# An antibody against a Desulfobotulus response regulatory domain

The target is a response regulatory domain-containing protein from Desulfobotulus.

Target sequence: MSPCLYILFADPNPHICQLLQRELRMLPCRALTFCTGYALMERIQQDTRKGTIPDLVVLDPDLADIRREDLLAALHMQLPATPLVLHSLHAGQRHRMDIPLPPLLIFMEKNSSSHIRIRRLIETRIQWQGDH

Starting antibody Fv, with heavy (HC) and light (LC) chains each numbered sequentially: VH: QVQLQQSGPELVRPGASVKMSCKASGYTITNYAMHWVKQRPGQALEWIGMIDYFLRYKTLNQKFRGKATLNVDKSSNTAYMQLSSLTSEDSAVYYCARDDYGVFYWGQGTTLTVSS VL: DIQMTQSPASLSASVGETVTITCRASENINNTLTWYQQKQGKSPQLLVYNADSLEEGVPSRFSGSGSGTQFSLKINSLQPEDFGGYFCQHLDFDLSTFGGGTKLEVK

The predicted pose of the binder on its target:
Amino acid sequence: MSPCLYILFADPNPHICQLLQRELRMLPCRALTFCTGYALMERIQQDTRKGTIPDLVVLDPDLADIRREDLLAALHMQLPATPLVLHSLHAGQRHRMDIPLPPLLIFMEKNSSSHIRIRRLIETRIQWQGDH
Amino acid sequence: QVQLQQSGPELVRPGASVKMSCKASGYTITNYAMHWVKQRPGQALEWIGMIDYFLRYKTLNQKFRGKATLNVDKSSNTAYMQLSSLTSEDSAVYYCARDDYGVFYWGQGTTLTVSS
Amino acid sequence: DIQMTQSPASLSASVGETVTITCRASENINNTLTWYQQKQGKSPQLLVYNADSLEEGVPSRFSGSGSGTQFSLKINSLQPEDFGGYFCQHLDFDLSTFGGGTKLEVK
């Protein structure tokens, strides 16, 4: 049996967090949501001490309590092998990478249908693990 | 230096299948999404689909569902696309492209000719 | 799905002229618009990304502008090597949409 996916969400808008939780409620995954960068990083640190690593992190990088660059650097340091989806209103195409950030960054524009695309991403990943 | 080396031209019969390769050098193929694009002579580009091995995600343009299959072989650092049930409409140049944060860096293309 | 409408489909111009090619997105895509040049029989080459950022090594006579739904590629003082194909692209993770392309021909 494939292990249940463990997914962390961070978004400053609690309605987005609630929407994402609802979208995933019937999937075989464990999804936790956070509204601040501090809360997200605290959970990652606690999990790391227990040897628990999330399978995916989906976040709005523009959280109120931490600068985008500092958050991404901290995530890369703590979770170097975890894919990171940047779910942002202003995702942009190309970013300057003066520091070698992981090529695991995925940019997805936040809009009225992006929660469905996030669900599809997770569903496809569940299917992928079940087939291998 | 990042490079995408695609396999050579293919001449195949209708109804057959073909498997094209796209070998990456200068980076680890599993760390970036790979896209595939079709271009018939004198026509616009058509997006076929994408695969991201590390994310364990792949999807196809609906037009190519049942036609194309995308895979990545981590050990050879190579992406593959298989086209099945070939017809003359499948005669085209096919590109692989690395997704570099929303822009494509393209391979040189593989020409497929489907001829009876 | 986002649709990209590129115009004109064909354009004739002389060396030294200035030309403008446009792409319209069916909905707001902010600045996530890329321009490529494609010579006959060759793979596309990146010109402009993020709507207005010129790729390294691309001549400064090329410039991109626009945001939201309207975008333009401008080529000042055309050179002989500038004739060929041009197209725009919007890419958002797992969906790519291309403009229909513009063939720039010598008059």
């Amino acid at each position: 049996m494939s292990p249940c996916l463990y997914i962390l969400f961070a978004d400053p808008n609690p309605h987005i967090c609630q929407l994402l939780q609802r979208e995933l409620r019937m999937l075989p995954c464990r999804a936790l949501t956070f509204c601040t960068g501090y809360a997200l990083m605290e959970r990652i640190q606690q999990d790391t001490r227990k040897g628990t690593i999330p399978d995916l992190v989906v976040l709005d990088p523009d959280l109120a309590d931490i600068r985008r660059e500092d958050l991404l650097a901290a995530l890369h340091m703590q979770l170097p092998a975890t894919p990171l989806v940047l779910h942002s209103l202003h995702a942009g195409q190309r970013h300057r990478m003066d520091i070698p950030l992981p090529p695991l960054l995925i940019f997805m524009e936040k809009n009225s249908s992006s929660h469905i695309r996030i669900r599809r991403l997770i569903e496809t990943r569940i299917q992928w693990q079940g087939d291998h | 230096q990042v490079q995408l080396q695609q396999s050579g031209p293919e001449l195949v019969r209708p109804g057959a299948s073909v498997k094209m390769s796209c070998k990456a050098s200068g980076y680890t193929i599993t760390n970036y999404a790979m896209h595939w694009v079709k271009q018939r002579p004198g026509q616009a580009l058509e997006w076929i689909g994408m695969i991201d091995y590390f994310l364990r995600y792949k999807t196809l343009n609906q037009k190519f569902r049942g036609k194309a299959t995308l895979n990545v072989d981590k050990s050879s650092n190579t992406a593959y696309m298989q086209l099945s049930s070939l017809t003359s409409e499948d005669s085209a140049v096919y590109y692989c492209a690395r997704d570099d944060y929303g822009v494509f860096y393209w391979g040189q293309g593989t020409t497929l000719t489907v001829s009876s | 799905d986002i649709q990209m409408t590129q115009s004109p489909a064909s354009l004739s111009a002389s060396v030294g002229e200035t030309v403008t090619i446009t792409c319209r997105a069916s909905e707001n895509i902010n600045n996530t618009l890329t321009w490529y040049q494609q010579k006959q029989g060759k793979s596309p080459q990146l010109l402009v990304y993020n709507a207005d950022s010129l790729e390294e090594g691309v001549p400064s006579r090329f410039s991109g502008s626009g945001s939201g739904t309207q975008f333009s590629l401008k080529i000042n003082s055309l050179q002989p090597e500038d004739f060929g194909g041009y197209f725009c692209q919007h890419l958002d993770f797992d969906l790519s949409t291309f403009g229909g392309g513009t063939k720039l021909e010598v008059k």

All structures and binding effects here are predicted by computation, not measured in a laboratory.

## The second heavy-chain loop and the light-chain edge

What happens with glutamine in place of HC Leu55 and alanine in place of LC Ile29?

Result: The mutant is predicted to bind far worse. HC Leu55 originally rests against target Pro83, Ile106 and Leu121, while LC Ile29 only grazes target Glu109. The mutant cannot be docked reliably, so neither substitution can be singled out.

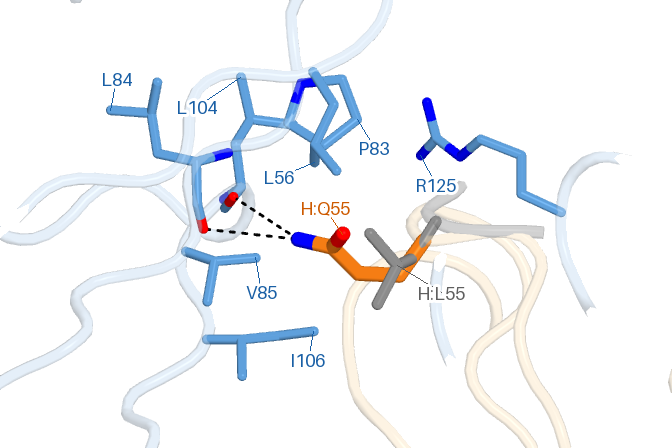
Glutamine (orange) in place of HC Leu55 (gray), with target residues in blue, including Pro83, Val85 and Ile106. In every panel, a dashed line is a polar contact in that particular model; a bond that most other predictions lack is treated as absent in the text.

What about isoleucine in place of HC Phe54 and serine in place of HC Tyr57?

Result: This is a far poorer predicted binder, with no dependable bound structure. HC Phe54 originally covers target Ala81, Thr82, Pro83 and Leu104, and HC Tyr57 meets target Leu121 and Thr124. Removing both rings probably sacrifices too much packing.

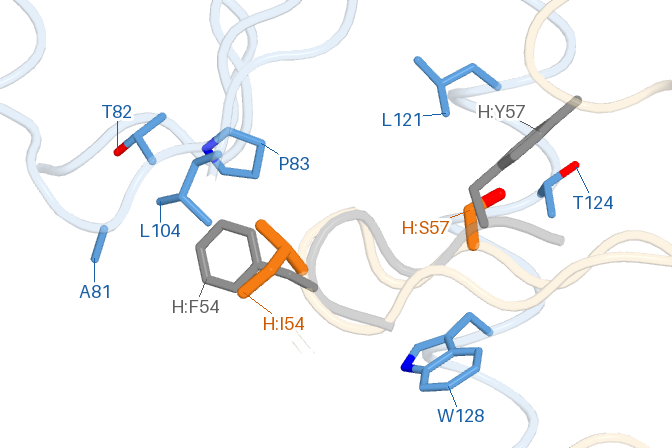
Isoleucine and serine replacing HC Phe54 and Tyr57, with target Pro83, Leu104, Leu121 and Thr124.

How does isoleucine in place of HC Leu55 fare with tryptophan in place of LC Asn50?

Result: The calculation disfavors the pair. LC Asn50 originally hydrogen-bonds to the backbone of target Gln93 and Arg94, where a bulky ring may fit badly. The mutant's placement is too uncertain to tell.

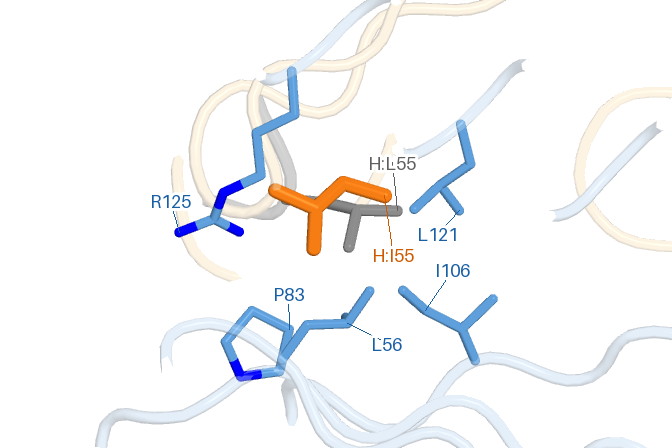
Isoleucine replacing HC Leu55, with target Pro83, Ile106 and Leu121.

What follows from leucine in place of HC Arg56 and aspartate in place of LC Asn31?

Result: The mutant is predicted to bind better and becomes the working design. Leucine keeps arginine's contacts with target Arg125 and Trp128 and adds Gln129, plausibly relieving repulsion between positive charges. LC residue 31 shifts from brushing target Gly92 and Gln93 to brushing His90. Either substitution may contribute.

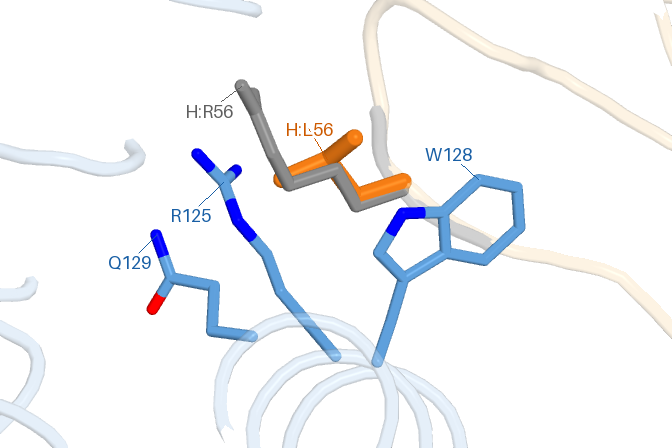
Leucine replacing HC Arg56, with target Arg125, Trp128 and Gln129.

What does phenylalanine in place of HC Tyr57 do?

Result: It is predicted to diminish binding. Both rings lie against target Leu121 and Thr124, so tyrosine's hydroxyl seems useful, although the contacts do not show why.

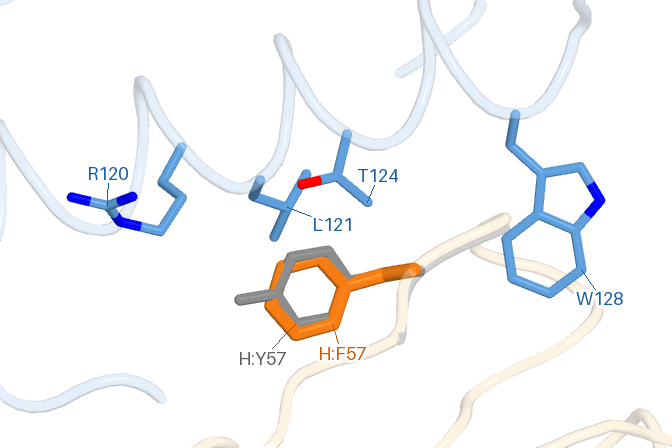
Phenylalanine replacing HC Tyr57, with target Leu121 and Thr124.

And arginine in place of HC Leu56, together with phenylalanine in place of HC Tyr57?

Result: This mutant also comes out behind in the prediction. The ring keeps its partners, while arginine loses target Gln129 and returns a positive charge beside target Arg125. Repulsion is plausible, but phenylalanine alone is already disfavored.

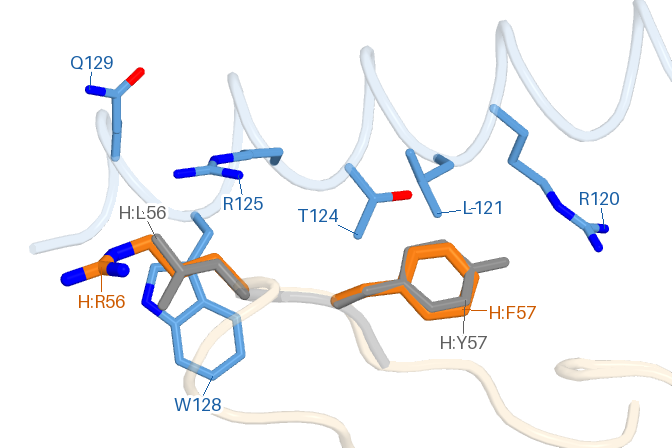
Arginine and phenylalanine replacing HC Leu56 and Tyr57, with target Leu121, Arg125 and Trp128.

## Around the target's strands

What comes of threonine in place of HC Asp52 and tryptophan in place of LC Thr32?

Result: The mutant is a far better predicted binder, and both substitutions join the working design. Where LC Thr32 touches target Gln93, tryptophan spreads across target His90, Ala91, Phe107, Met108 and Glu109 and hydrogen-bonds to the Leu89 backbone. HC residue 52 only skims target Ile106 either way. The broad ring is the likelier contributor, though nearby HC contacts also shift.

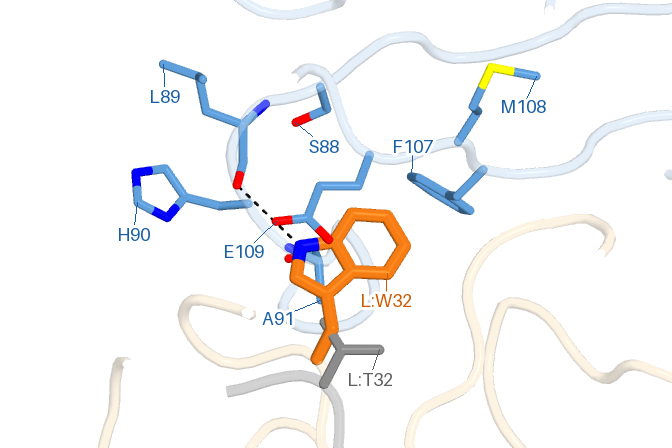
Tryptophan replacing LC Thr32, with target Leu89, His90, Phe107 and Glu109.

Does serine in place of HC Asn31 matter?

Result: Predicted binding is about the same, and asparagine stays. Packing against target Pro103 and Leu104 disappears, but the hydrogen bond to Leu104 survives, presumably because it joins backbone to backbone.

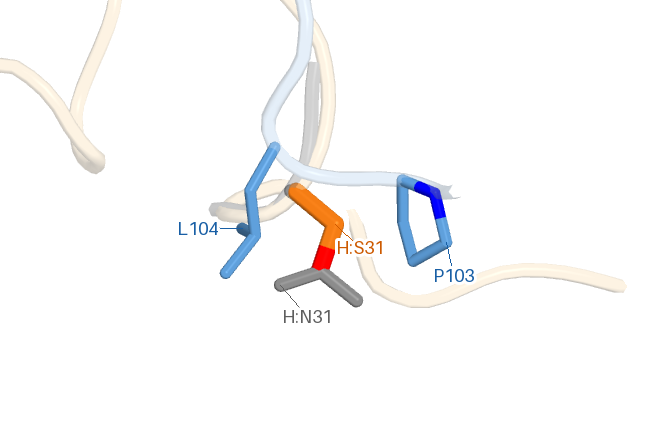
Serine replacing HC Asn31, with target Pro103 and Leu104.

What happens with glycine in place of HC Leu55?

Result: The mutant comes out roughly level in the prediction, so leucine remains. Contacts with target Pro83, Val85 and Leu121 give way to glancing ones with Thr124, Arg125 and Trp128. Neighboring HC Phe54 picks up target Leu56, Leu121 and Arg125, which may compensate.

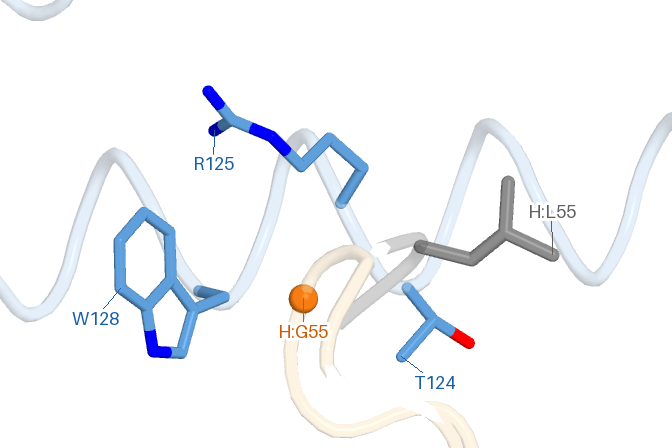
Glycine replacing HC Leu55, with the old binder overlaid on the new pose beside target Thr124, Arg125 and Trp128.

What about threonine in place of HC Tyr101 and methionine in place of LC Phe93?

Result: The pair is predicted to bind worse. Threonine loses tyrosine's hydrogen bonds to the target backbone at Leu101 and Pro102, and its contact with Leu105. Methionine keeps target Ile106 and Met108 but loses Leu121 and a backbone bond to Phe107. Either missing ring could be responsible.

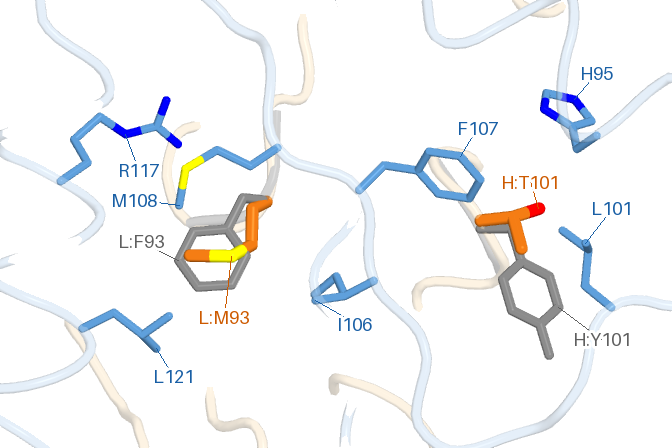
Threonine replacing HC Tyr101 and methionine replacing LC Phe93, with target Leu101, Phe107, Met108 and Leu121.

## The target's terminal helix and the interface rim

How does isoleucine in place of HC Leu56 compare?

Result: The calculation finds little difference, and leucine is kept. Both lie against target Arg125 and Trp128, suggesting that either nonpolar shape suits this patch.

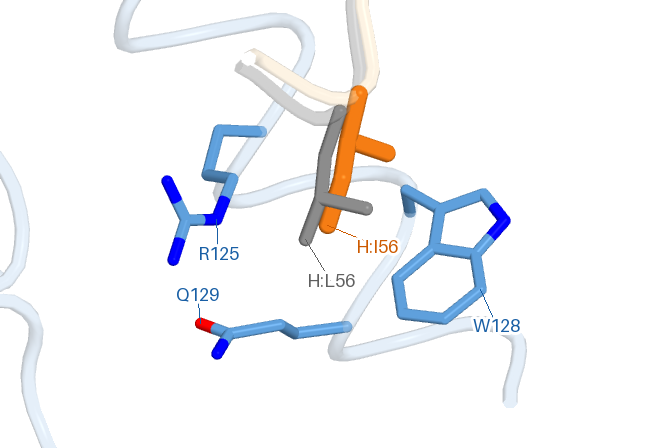
Isoleucine replacing HC Leu56, with target Arg125, Trp128 and Gln129.

What do valine in place of HC Thr30 and glycine in place of HC Asp100 do?

Result: Together they are predicted to diminish binding. HC residue 30 loses a faint touch on target Leu104, and HC residue 100 has no persistent partner on either side of this comparison. The contacts leave the decline unexplained.

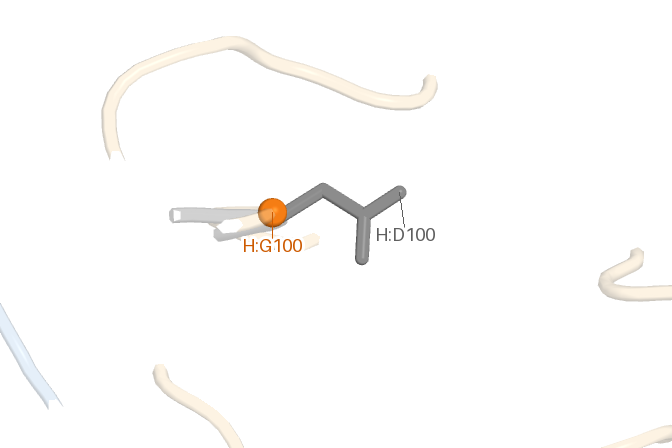
Glycine replacing HC Asp100, with no target residue near enough to draw.

What follows from leucine in place of HC Phe54 and tyrosine in place of LC Ser53?

Result: The mutant falls far behind in the prediction. Leucine retains target Pro83, Leu104 and Ile106 but loses Leu105. Tyrosine gains a hydrogen bond to target His95, where serine has no lasting contact. Elsewhere, hydrogen bonds to target Leu104, Glu109 and Arg117 are lost or rearranged, suggesting a wider disturbance.

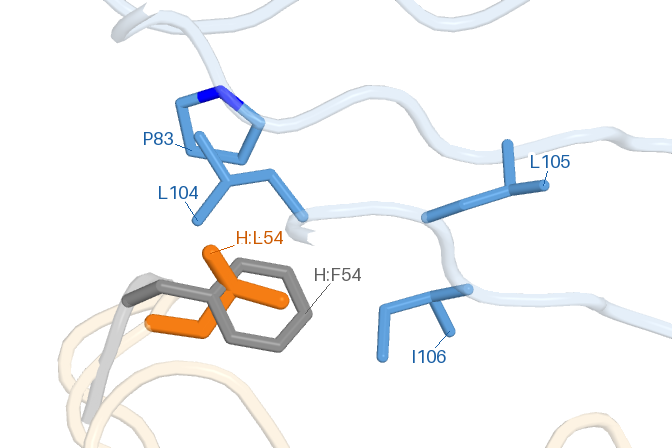
Leucine replacing HC Phe54, with target Pro83, Leu104, Leu105 and Ile106.

## The first and third light-chain loops

What does arginine in place of LC Leu95 do?

Result: It is predicted to boost binding and enters the working design. Leucine hardly reaches target Arg117, whereas arginine lies against it despite their like charges. LC Asp92 and Asp94 may offset the repulsion. LC Asp31 also gains a hydrogen bond to target His90.

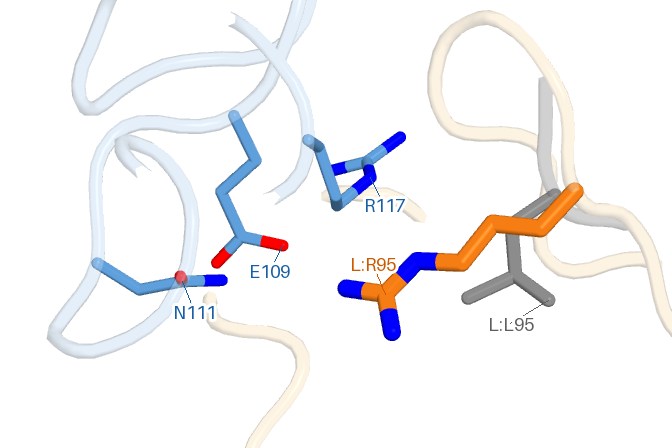
Arginine replacing LC Leu95, with target Glu109, Asn111 and Arg117.

How does glutamine in place of HC Asp100 fare with threonine in place of LC Trp32?

Result: This mutant is a poorer predicted binder. In the current working design, HC Asp100 has a salt bridge to target Arg96 and a backbone hydrogen bond to Gln93, and glutamine keeps neither. Threonine trades tryptophan's broad packing and hydrogen bond for faint contact with target Gln93 and Glu109. Both losses may count.

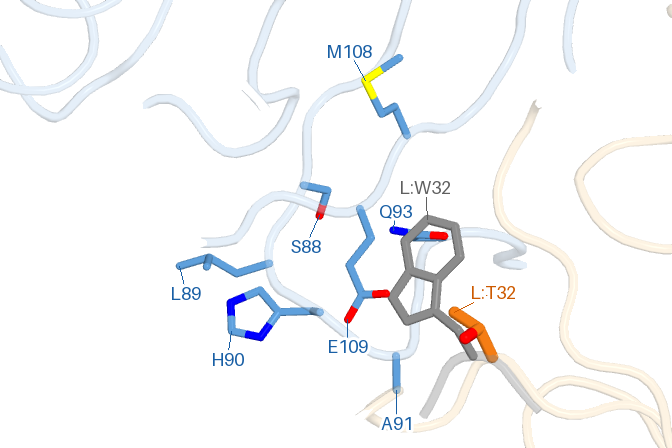
Threonine replacing LC Trp32, with target Leu89, His90, Gln93 and Glu109.

What happens with lysine in place of LC Ile29?

Result: The calculation strongly disfavors it. Both residues only graze target Glu109, with lysine also brushing Asn111, yet LC Asp31 and Trp32 lose their hydrogen bonds to target His90 and Leu89. Isoleucine probably supports the loop's shape, which would also fit the poor showing of the earlier mutant with alanine here.

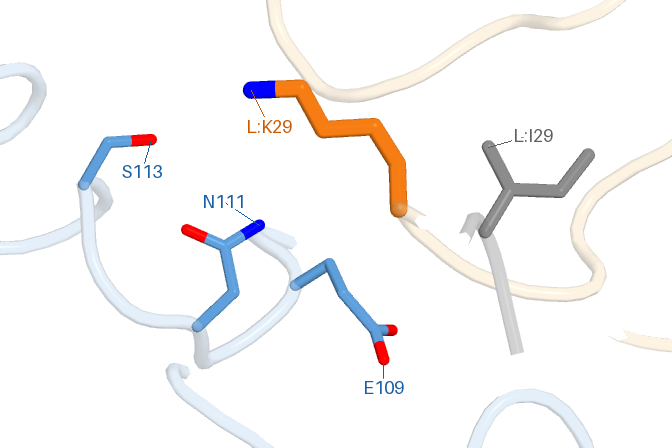
Lysine replacing LC Ile29, with target Glu109, Asn111 and Ser113.

## The whole interface

The best design carries HC Thr52 and Leu56 with LC Asp31, Trp32 and Arg95, and is predicted to bind far better than the starting antibody.

Final sequence: VH: QVQLQQSGPELVRPGASVKMSCKASGYTITNYAMHWVKQRPGQALEWIGMITYFLLYKTLNQKFRGKATLNVDKSSNTAYMQLSSLTSEDSAVYYCARDDYGVFYWGQGTTLTVSS VL: DIQMTQSPASLSASVGETVTITCRASENINDWLTWYQQKQGKSPQLLVYNADSLEEGVPSRFSGSGSGTQFSLKINSLQPEDFGGYFCQHLDFDRSTFGGGTKLEVK

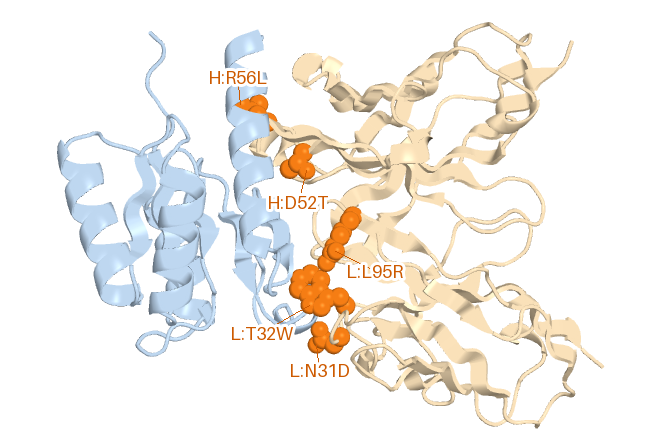
The final complex, with the target pale blue, the antibody pale orange and the substituted side chains as orange spheres.

The predictions favor aromatic side chains across the target's strands: HC Phe54 near target Leu105 and Ile106, HC Tyr101 and LC Trp32 at target Phe107, and LC Phe93 at target Met108. The evidence for these comes from paired substitutions. Along the terminal helix, they favor tyrosine at HC 57, leucine or isoleucine at HC 56, and arginine at LC 95, beside the LC aspartates that form salt bridges with target Arg117.

HC 31 tolerates serine and HC 55 tolerates glycine. The calculations argue against shrinking the aromatic residues, removing the hydroxyl of HC Tyr57, or placing lysine at LC 29, a position that appears to matter despite scarcely meeting the target.